# Mutations in a nanobody against a staphylococcal BRO-N domain protein

The target is a BRO-N domain-containing protein from Staphylococcus, and the binder is a nanobody.

Target sequence: MIKQIFNDKEIRFIEKEDEYWAVAGDVAKVLGYSHTPHMTRLLDESEKAVHNVVTVKGKQNAVIILEIGIYEAIWNSRRDEAQEF

Starting nanobody: QVQLQESGGGLVQAGGSLRLSCAASGRTVSDVKMGWFRKAPGKEREFVAAITRGGGITYYADSVKGRFAFSRDNAKNTVYLQMNSLKPEDTAVYYCVAKDLSGDPSSDGPGKNYWGQGTQVTVSS

Structure prediction before any mutation:
């Protein structure tokens, strides 16, 4: 698991099947979505998956999204700022 | 209501360049999000490039990064996609799209997309 900082917020990345996937909740916070499902429901099913991730509360299932899904989330965002990923 | 008219598509050899134009009316291009998507036969529509409102920050899909450049001319109310080092896999119908966020007050709402008619780009090898 790789962590990167964007606008003082952490985005966790998971390597899966030779691809890097971002934890959707982390992306949603960076982009200013109030609820992660509001971001992820707009993405194609091929761009998202469920994955078990380690948190401070233990292992939890989380939605993860491909890099192209991040670009789609930026397009759908109401924020004017874009982060280069 | 946003109306978009694309132009500049055509046939070009691999390694060549084209510049797509998208003239907008009904809204100022700096007041809406502007982007380009493309659709190739047998493939899903894919994001290509976009520019933020106001701030003018551009971002690109990895497949075109470094080869394509998005620009905006507020005086002409027009956006452009400069496409360089074209490859056969860039062959697609390219769509200009505007996203108007003003009609949806929700904090997470995606607004409304307005699509152009599309312009064909064909890259031969």
């Amino acid at each position: 698991m790789i962590k990167q900082i964007f606008n003082d917020k952490e985005i966790r990345f998971i390597e899966k099947e030779d691809e890097y996937w971002a934890v959707a909740g982390d992306v949603a916070k960076v982009l200013g979505y109030s609820h992660t499902p509001h971001m992820t429901r707009l993405l194609d099913e091929s761009e998202k998956a469920v994955h078990n991730v380690v948190t401070v509360k233990g292992k939890q299932n989380a939605v993860i999204i491909l890099e192209i899904g991040i670009y789609e989330a930026i397009w759908n965002s109401r924020r004017d700022e874009a982060q280069e990923f | 209501q946003v109306q978009l008219q694309e132009s500049g598509g055509g046939l070009v050899q691999a390694g060549g360049s084209l510049r797509l134009s998208c003239a907008a009316s009904g809204r100022t291009v700096s007041d809406v999000k502007m982007g380009w998507f493309r659709k190739a036969p047998g493939k899903e529509r894919e994001f290509v490039a976009a520019i933020t409102r106001g701030g003018g920050i551009t971002y690109y899909a990895d497949s075109v990064k470094g080869r394509f450049a998005f620009s905006r001319d507020n005086a002409k109310n027009t956006v452009y996609l400069q496409m360089n080092s074209l490859k056969p896999e860039d062959t697609a119908v390219y769509y200009c799209v505007a996203k108007d966020l003003s009609g949806d007050p929700s904090s997470d709402g995606p607004g409304k997309n307005y699509w152009g008619q599309g312009t064909q780009v064909t890259v031969s090898s």

Every structure and every binding effect described here was computed, not measured in a laboratory. Residues are numbered sequentially along each chain as shown, not by an antibody scheme.

**Mutant 1.** Incorporating Leu101Phe into the parent, here the starting nanobody, was predicted to leave affinity about the same, so the parent was kept. Residue 101 sits in CDR3. Leu101 packed against the target's Arg78 and also hydrogen-bonded to it through its own backbone. Phe101 gave up that backbone bond but packed against both Ser77 and Arg78 of the target. The wider aromatic contact probably offset the lost hydrogen bond. Nearby, the binder's Lys99 gained packing on the target's Asn76, and its Asn113 gained a hydrogen bond to the target's Trp75.

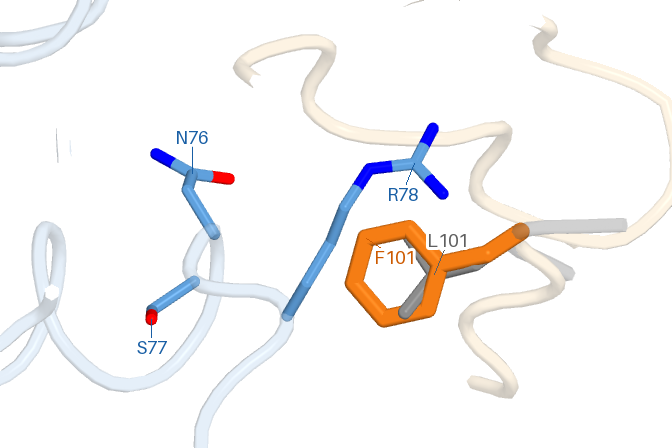
Close-up of Leu101Phe, with the old side chain in gray, the new one in orange and the target's Asn76, Ser77 and Arg78 in blue. Throughout, dashed lines are the polar contacts of just the one model drawn; a bond that most other predictions lack is treated as absent in the text.

**Mutant 2.** Asn113Asp was evaluated for its effect on binding to the target, and the predicted call was favorable; this mutant became the new parent. Position 113 lies late in CDR3, where Asn113 had only a marginal contact with the target's Trp75. Asp113 hydrogen-bonded to that tryptophan and packed against it. A likely reason is that the charged carboxylate is a stronger hydrogen-bonding group than the neutral amide of Asn, at nearly the same size. Around it, the binder's Lys65 lost a hydrogen bond to the target's Tyr71, while the backbone of the binder's Asp62 gained one to the same tyrosine.

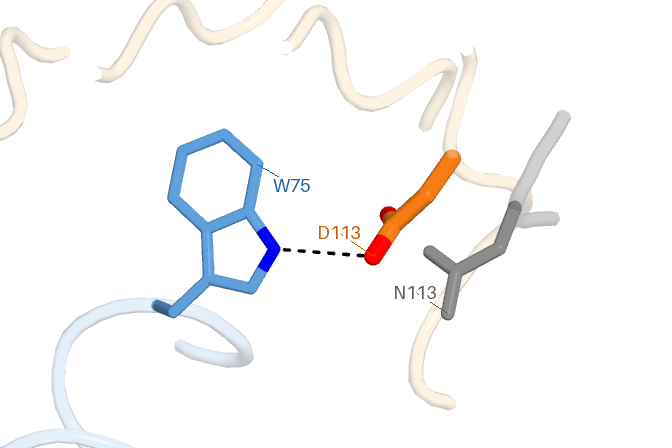
Close-up of Asn113Asp beside the target's Trp75.

**Mutant 3.** Looking at Ser107Tyr, the predicted binding verdict was unfavorable, and the parent stayed in place. Ser107, in CDR3, had offered a backbone hydrogen bond to the target's Arg41. With Tyr107 that bond was gone, and the new side chain only grazed the target's Arg78. The bulky ring was probably hard to fit while keeping the backbone close. The binder's framework Arg45 formed a new salt bridge with the target's Glu72, but this did not rescue the prediction.

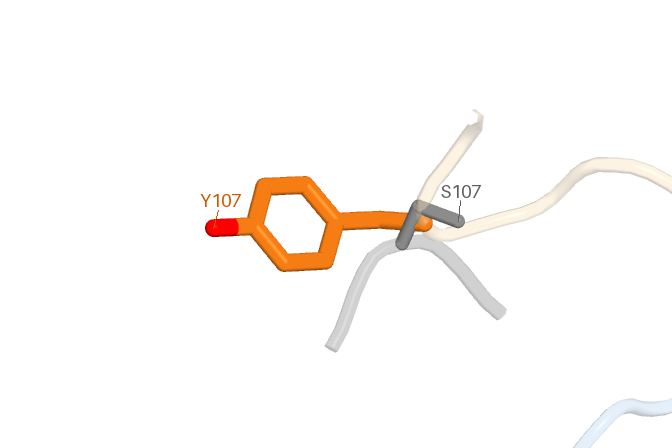
Close-up of Ser107Tyr, with the old binder laid onto the new pose; no target residue is close enough to be drawn.

**Mutant 4.** When Met34Trp, Lys99Trp and Gly109Ile were introduced together into the parent, predicted binding was greatly weakened, and the mutant was dropped. Met34, in CDR1, had touched the target's Trp75 only lightly. In CDR3, Lys99 had packed on Trp75 and hydrogen-bonded to the target's Asn76, while the backbone of Gly109 had hydrogen-bonded to the target's Arg78. The model could not place the mutant reliably, so no new contacts can be described. Adding three larger side chains at once probably crowded the interface, but the blame cannot be divided among them.

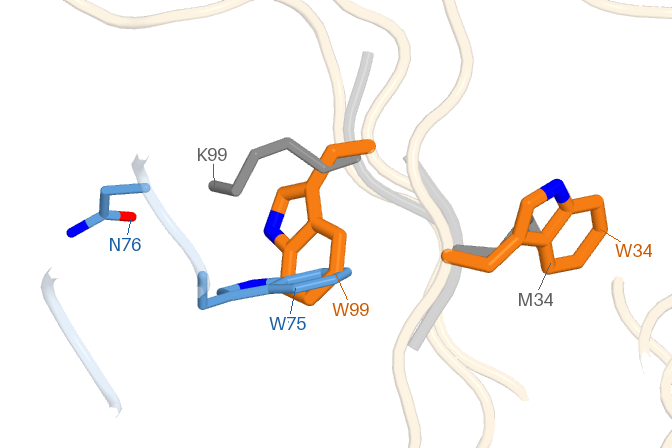
Close-up of Lys99Trp and Met34Trp, with the variant laid onto the earlier design's pose beside the target's Trp75 and Asn76.

**Mutant 5.** The variant of the binder carrying Lys33Tyr, Gly35Phe and Ala98Tyr lost a great deal of affinity by prediction, so the parent was retained. In CDR1, Lys33 had hydrogen-bonded to the target's backbone at Ile74, Trp75 and Ser77 and packed on Trp75. Gly35, also in CDR1, and Ala98, in CDR3, were small residues lying lightly against the same tryptophan. Again the computed pose was too uncertain to read. Tyr lacks the positive charge of Lys, and the other two mutations put aromatic rings where there had been little side chain; either could plausibly have contributed.

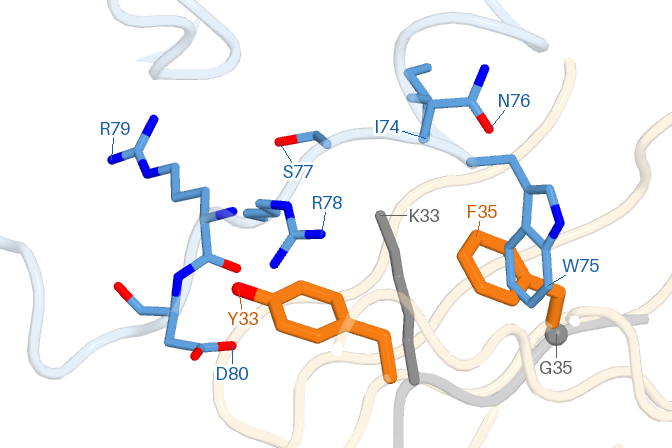
Close-up of Lys33Tyr and Gly35Phe, with the variant laid onto the earlier design's pose near the target's Ile74 to Asp80.

**Mutant 6.** On my reading of the model, Gly55Asn, Lys99Asn and Ser107Asp together were a large predicted loss for binding, and the parent was unchanged. Gly55, in CDR2, had brushed the target's Glu81; Asn55 made no lasting contact. In CDR3, Asn99 still packed on the target's Trp75 but lost the hydrogen bond that Lys99 had made to the target's Asn76, perhaps because Asn is shorter. Asp107 lost the backbone bond to the target's Arg41 and came only marginally near Arg78. The binder's Asp113 also stopped packing on Trp75. The three effects cannot be separated.

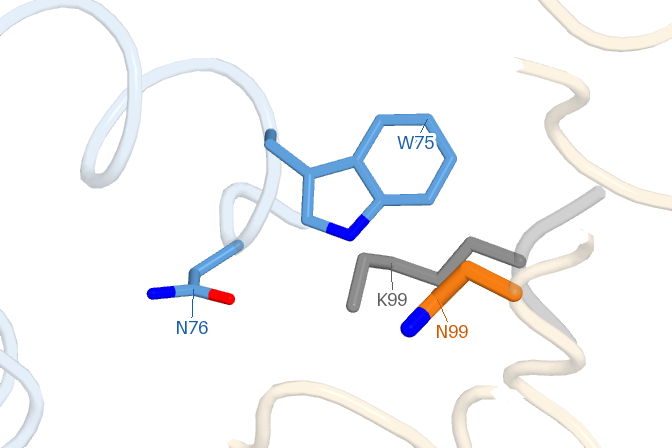
Close-up of Lys99Asn beside the target's Trp75 and Asn76.

**Mutant 7.** Incorporating Lys99Met, Gly109Tyr and Asp113Glu, all in CDR3, was predicted to reduce affinity severely, and the parent was kept. The parent's Lys99 and Asp113 both engaged the target's Trp75, with Lys99 also hydrogen-bonding to Asn76, and the backbone of Gly109 bonded to the target's Arg78. No trustworthy pose emerged for the mutant. Met cannot replace the charge of Lys, and Tyr is far larger than Gly, but this combination does not show which mutation mattered most.

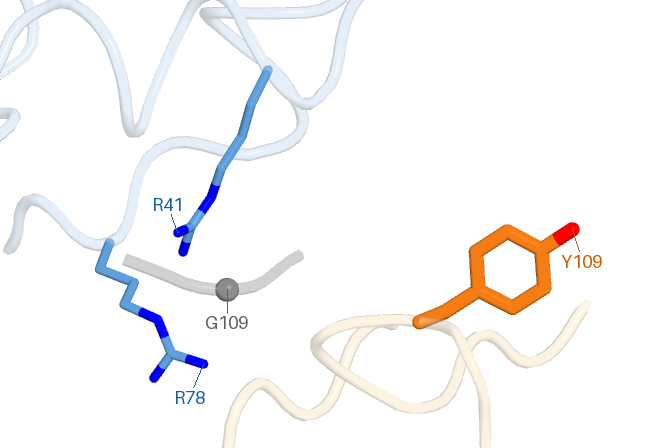
Close-up of Gly109Tyr, with the variant laid onto the earlier design's pose near the target's Arg41 and Arg78.

**Mutant 8.** Leu101Phe, Pro105Thr and Ser107Pro, again all in CDR3, were evaluated together for their effect on binding to the target, and the predicted call was favorable; this mutant became the parent. Phe101 packed across the target's Asn76, Ser77 and Arg78, where Leu101 had packed on Arg78 alone. Pro107 kept the backbone hydrogen bond to the target's Arg41 and added packing on His38, probably helped by its nonpolar ring. Thr105 made no steady contact, and Pro105 had made little. The binder's Asp62 also gained a hydrogen bond to the target's backbone at Met1. The gain belongs to the set, not to any one mutation.

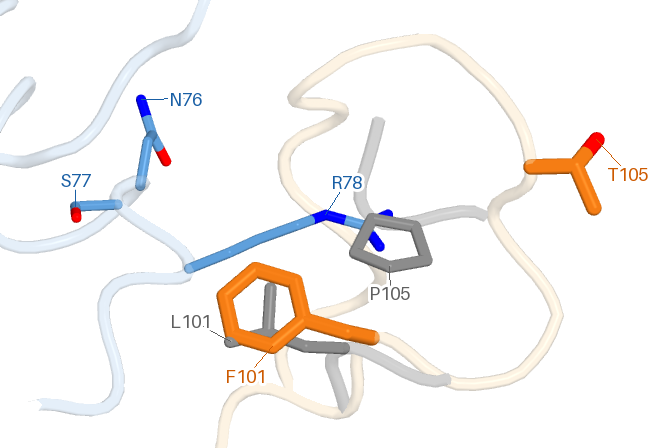
Close-up of Leu101Phe and Pro105Thr near the target's Asn76, Ser77 and Arg78.

**Mutant 9.** Looking at Ala50Leu, Tyr59Arg and Pro107Gly, the predicted binding verdict was strongly unfavorable, and the parent stood. In CDR2, Leu50 still packed on the target's Trp75, as Ala50 had. Tyr59 had packed on the target's Leu31 and Ile74; Arg59 turned instead to Phe85, packing on it and hydrogen-bonding to its backbone. In CDR3, Gly107 lost both the packing on His38 and the backbone bond to Arg41. The whole pose shifted. Exchanging an aromatic residue for a charged one beside Leu31 and Ile74 may have hurt, though the mutations were not tested apart.

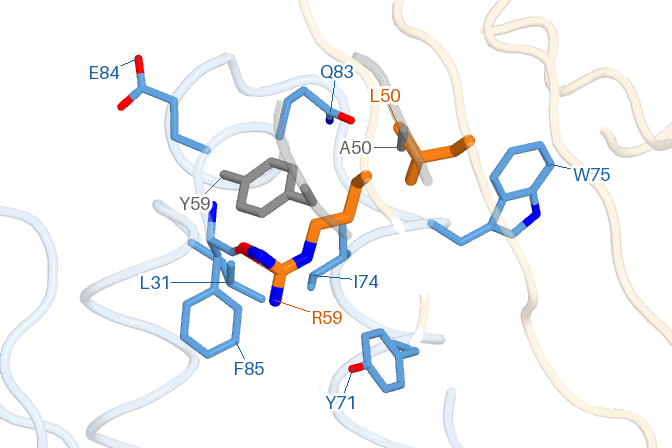
Close-up of Tyr59Arg and Ala50Leu near the target's Leu31, Tyr71, Ile74, Trp75, Gln83, Glu84 and Phe85.

**Mutant 10.** When Ala98Tyr, Phe101Leu and Gly109Ile were introduced into the parent's CDR3, predicted binding was greatly weakened, and the mutant was not carried forward. Tyr98 found no stable partner on the target. Leu101 regained a backbone bond to the target's Arg78 but lost the packing on Asn76 and Ser77. Ile109 kept the backbone bond to Arg78 that Gly109 had made. The pose moved, bringing the binder's Glu44 close to the target's Asp44, two like charges that would be expected to repel. The separate contributions remain unknown.

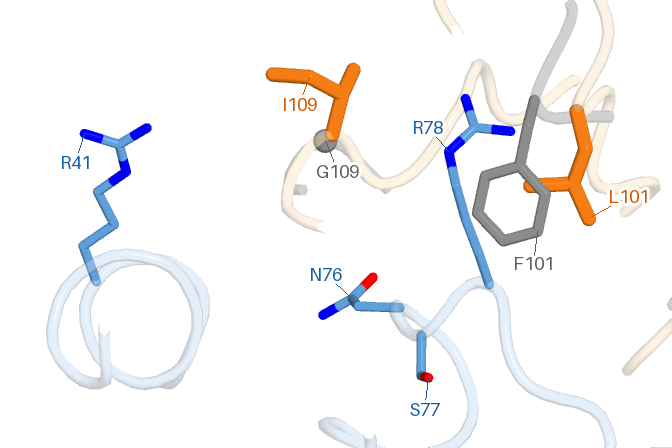
Close-up of Phe101Leu and Gly109Ile near the target's Arg41, Asn76, Ser77 and Arg78.

**Mutant 11.** The Gly109Phe variant of the binder lost affinity by prediction, and the parent remained. Gly109's backbone bond to the target's Arg78 disappeared, and Phe109 made only slight contact with Asn76 and Arg78. The binder's Asp104 lost its salt bridge with Arg78, and Pro107 lost its backbone bond to Arg41. A new backbone bond from the binder's Ser106 to Arg78 did not make up for this. The likeliest cause is size: a large ring replaced a residue with no side chain.

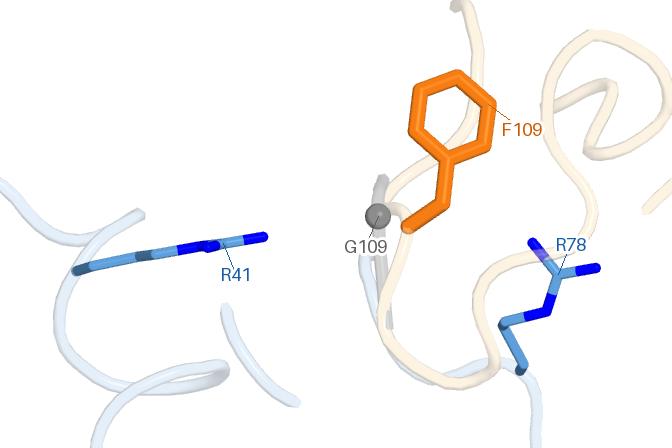
Close-up of Gly109Phe near the target's Arg41 and Arg78.

**Mutant 12.** On my reading of the model, Phe101Leu alone was a predicted loss for binding, so the parent kept Phe101. Leu101 restored the backbone bond to the target's Arg78 but packed only there, giving up Asn76 and Ser77. The pose shifted, and the Asp104 salt bridge to Arg78 and the Pro107 backbone bond to Arg41 were lost. The smaller, non-aromatic side chain probably covered too little surface. In the starting nanobody Leu and Phe had been nearly equal, so the value of Phe appears to depend on the surrounding loop.

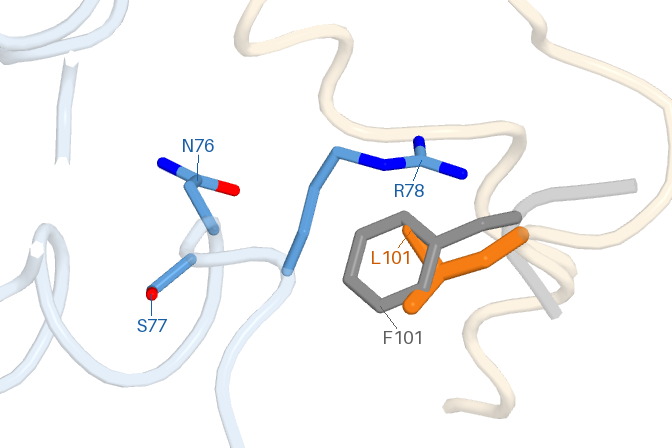
Close-up of Phe101Leu near the target's Asn76, Ser77 and Arg78.

**Mutant 13.** Incorporating Asp113Glu was predicted to reduce affinity severely, and the parent was retained. Glu113 kept the hydrogen bond to the target's Trp75 but no longer packed against it. The pose shifted, the binder's Lys99 lost its packing on Asn76, and Glu44 again came near the target's Asp44. Since the charge was unchanged, the extra length of Glu is the probable culprit.

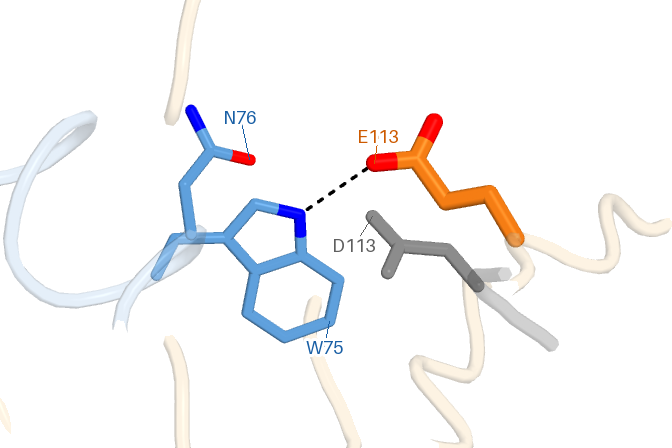
Close-up of Asp113Glu near the target's Trp75 and Asn76.

**Mutant 14.** Phe101His was evaluated for its effect on binding to the target, and the predicted call was strongly unfavorable; the parent did not change. His101 hydrogen-bonded to the target's backbone at Asn76 and Ser77 and still packed on Ser77 and Arg78, but it no longer packed on Asn76. The pose shifted, costing Lys99 its packing on Asn76 and the binder's framework Ala61 its packing on Tyr71. His is more polar than Phe and probably less suited to a site that relies on packing, though its new hydrogen bonds make the size of the loss hard to explain.

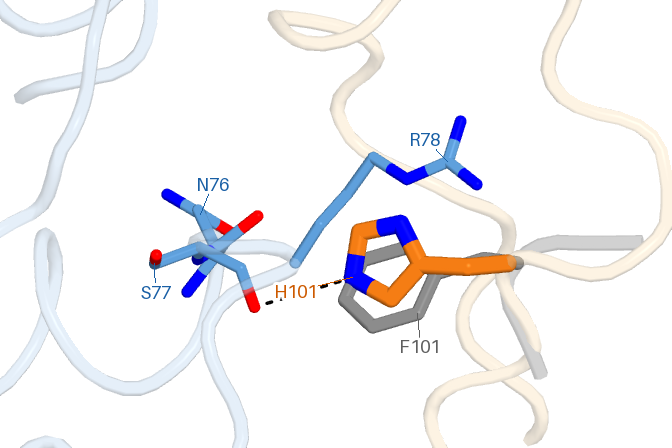
Close-up of Phe101His near the target's Asn76, Ser77 and Arg78.

**Mutant 15.** Looking at Asp108Ser, the predicted binding verdict was unfavorable, and the parent was kept. Asp108, in CDR3, had packed on the target's Tyr33, Ser34 and His38 and hydrogen-bonded to Ser34 and His38. Ser108 held on to His38 alone. Ser is smaller and uncharged, which probably explains its shorter reach and weaker hold. Pro107 also lost its backbone bond to Arg41.

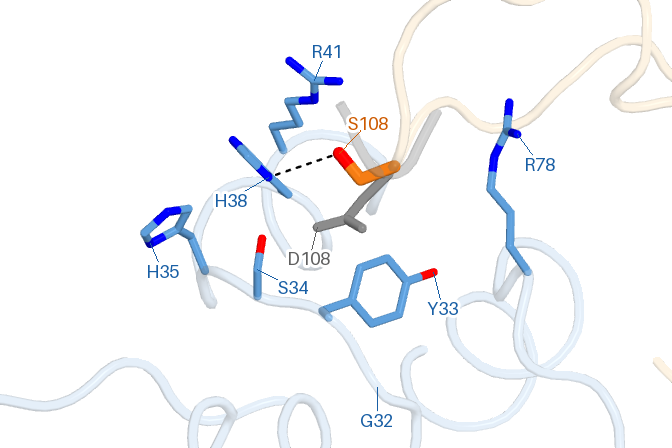
Close-up of Asp108Ser near the target's Gly32 to His35, His38, Arg41 and Arg78.

**Mutant 16.** When Ile57Ser was introduced into the parent, predicted binding was left essentially unchanged, and the parent was kept. Ile57, in CDR2, had packed on the target's Arg79 and Glu81. Ser57 instead hydrogen-bonded to the target's backbone at Glu81 and Ala82 and packed on Ala82. Polar contacts seem to have replaced nonpolar ones at little net cost. The binder's Asp62 lost its bond to Met1 here too, so that contact alone does not appear decisive.

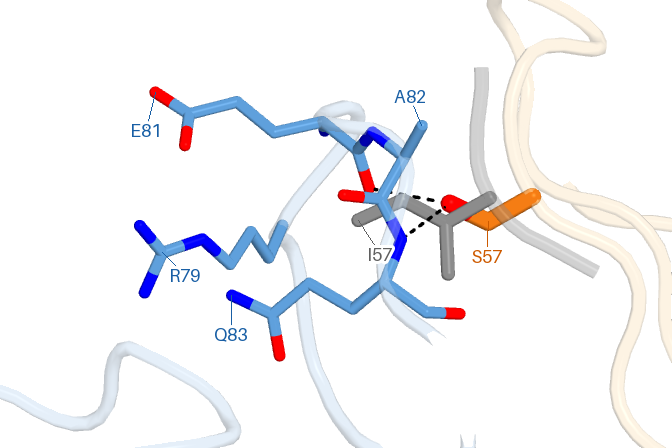
Close-up of Ile57Ser near the target's Arg79, Glu81, Ala82 and Gln83.

The best design was therefore the parent established by mutant 8. It carries Leu101Phe, Pro105Thr, Ser107Pro and Asn113Asp, and was predicted to bind far better than the starting nanobody, with moderate confidence in its interface.

Final nanobody: QVQLQESGGGLVQAGGSLRLSCAASGRTVSDVKMGWFRKAPGKEREFVAAITRGGGITYYADSVKGRFAFSRDNAKNTVYLQMNSLKPEDTAVYYCVAKDFSGDTSPDGPGKDYWGQGTQVTVSS

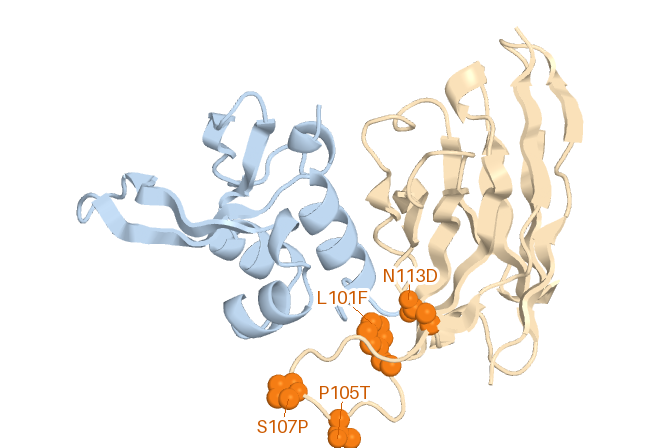
The whole final complex, with the target in pale blue, the binder in pale orange and the side chains that differ from the start as orange spheres.

**What this target wants from a binder**

The predictions favor a CDR3 built around the target's Trp75, Asn76 and Arg78. Position 113 calls for a short acid: Asp outperformed Asn, and the longer Glu was much worse. Position 101 favors a large, nonpolar aromatic in the final loop, where both Leu and His fell short. Position 108 favors Asp, which reaches Tyr33, Ser34 and His38 better than Ser. Position 109 is best left as Gly, since Phe alone was harmful and the combinations containing Ile or Tyr also failed.

Other lessons are less certain. Pro107 arrived with other mutations, so its own share is unproven, but Tyr at that position did worse than Ser. Lys33 and Lys99 make convincing contacts around Trp75, and every combination replacing either was much worse, though neither was tested alone. Tyr59 also looks worth keeping, on similarly indirect evidence. Position 57 tolerates both Ile and Ser.

What the predictions advise against is bulk where CDR3 lies close to the target, and judging a mutation by its new hydrogen bonds alone: His101 gained two and still lost heavily.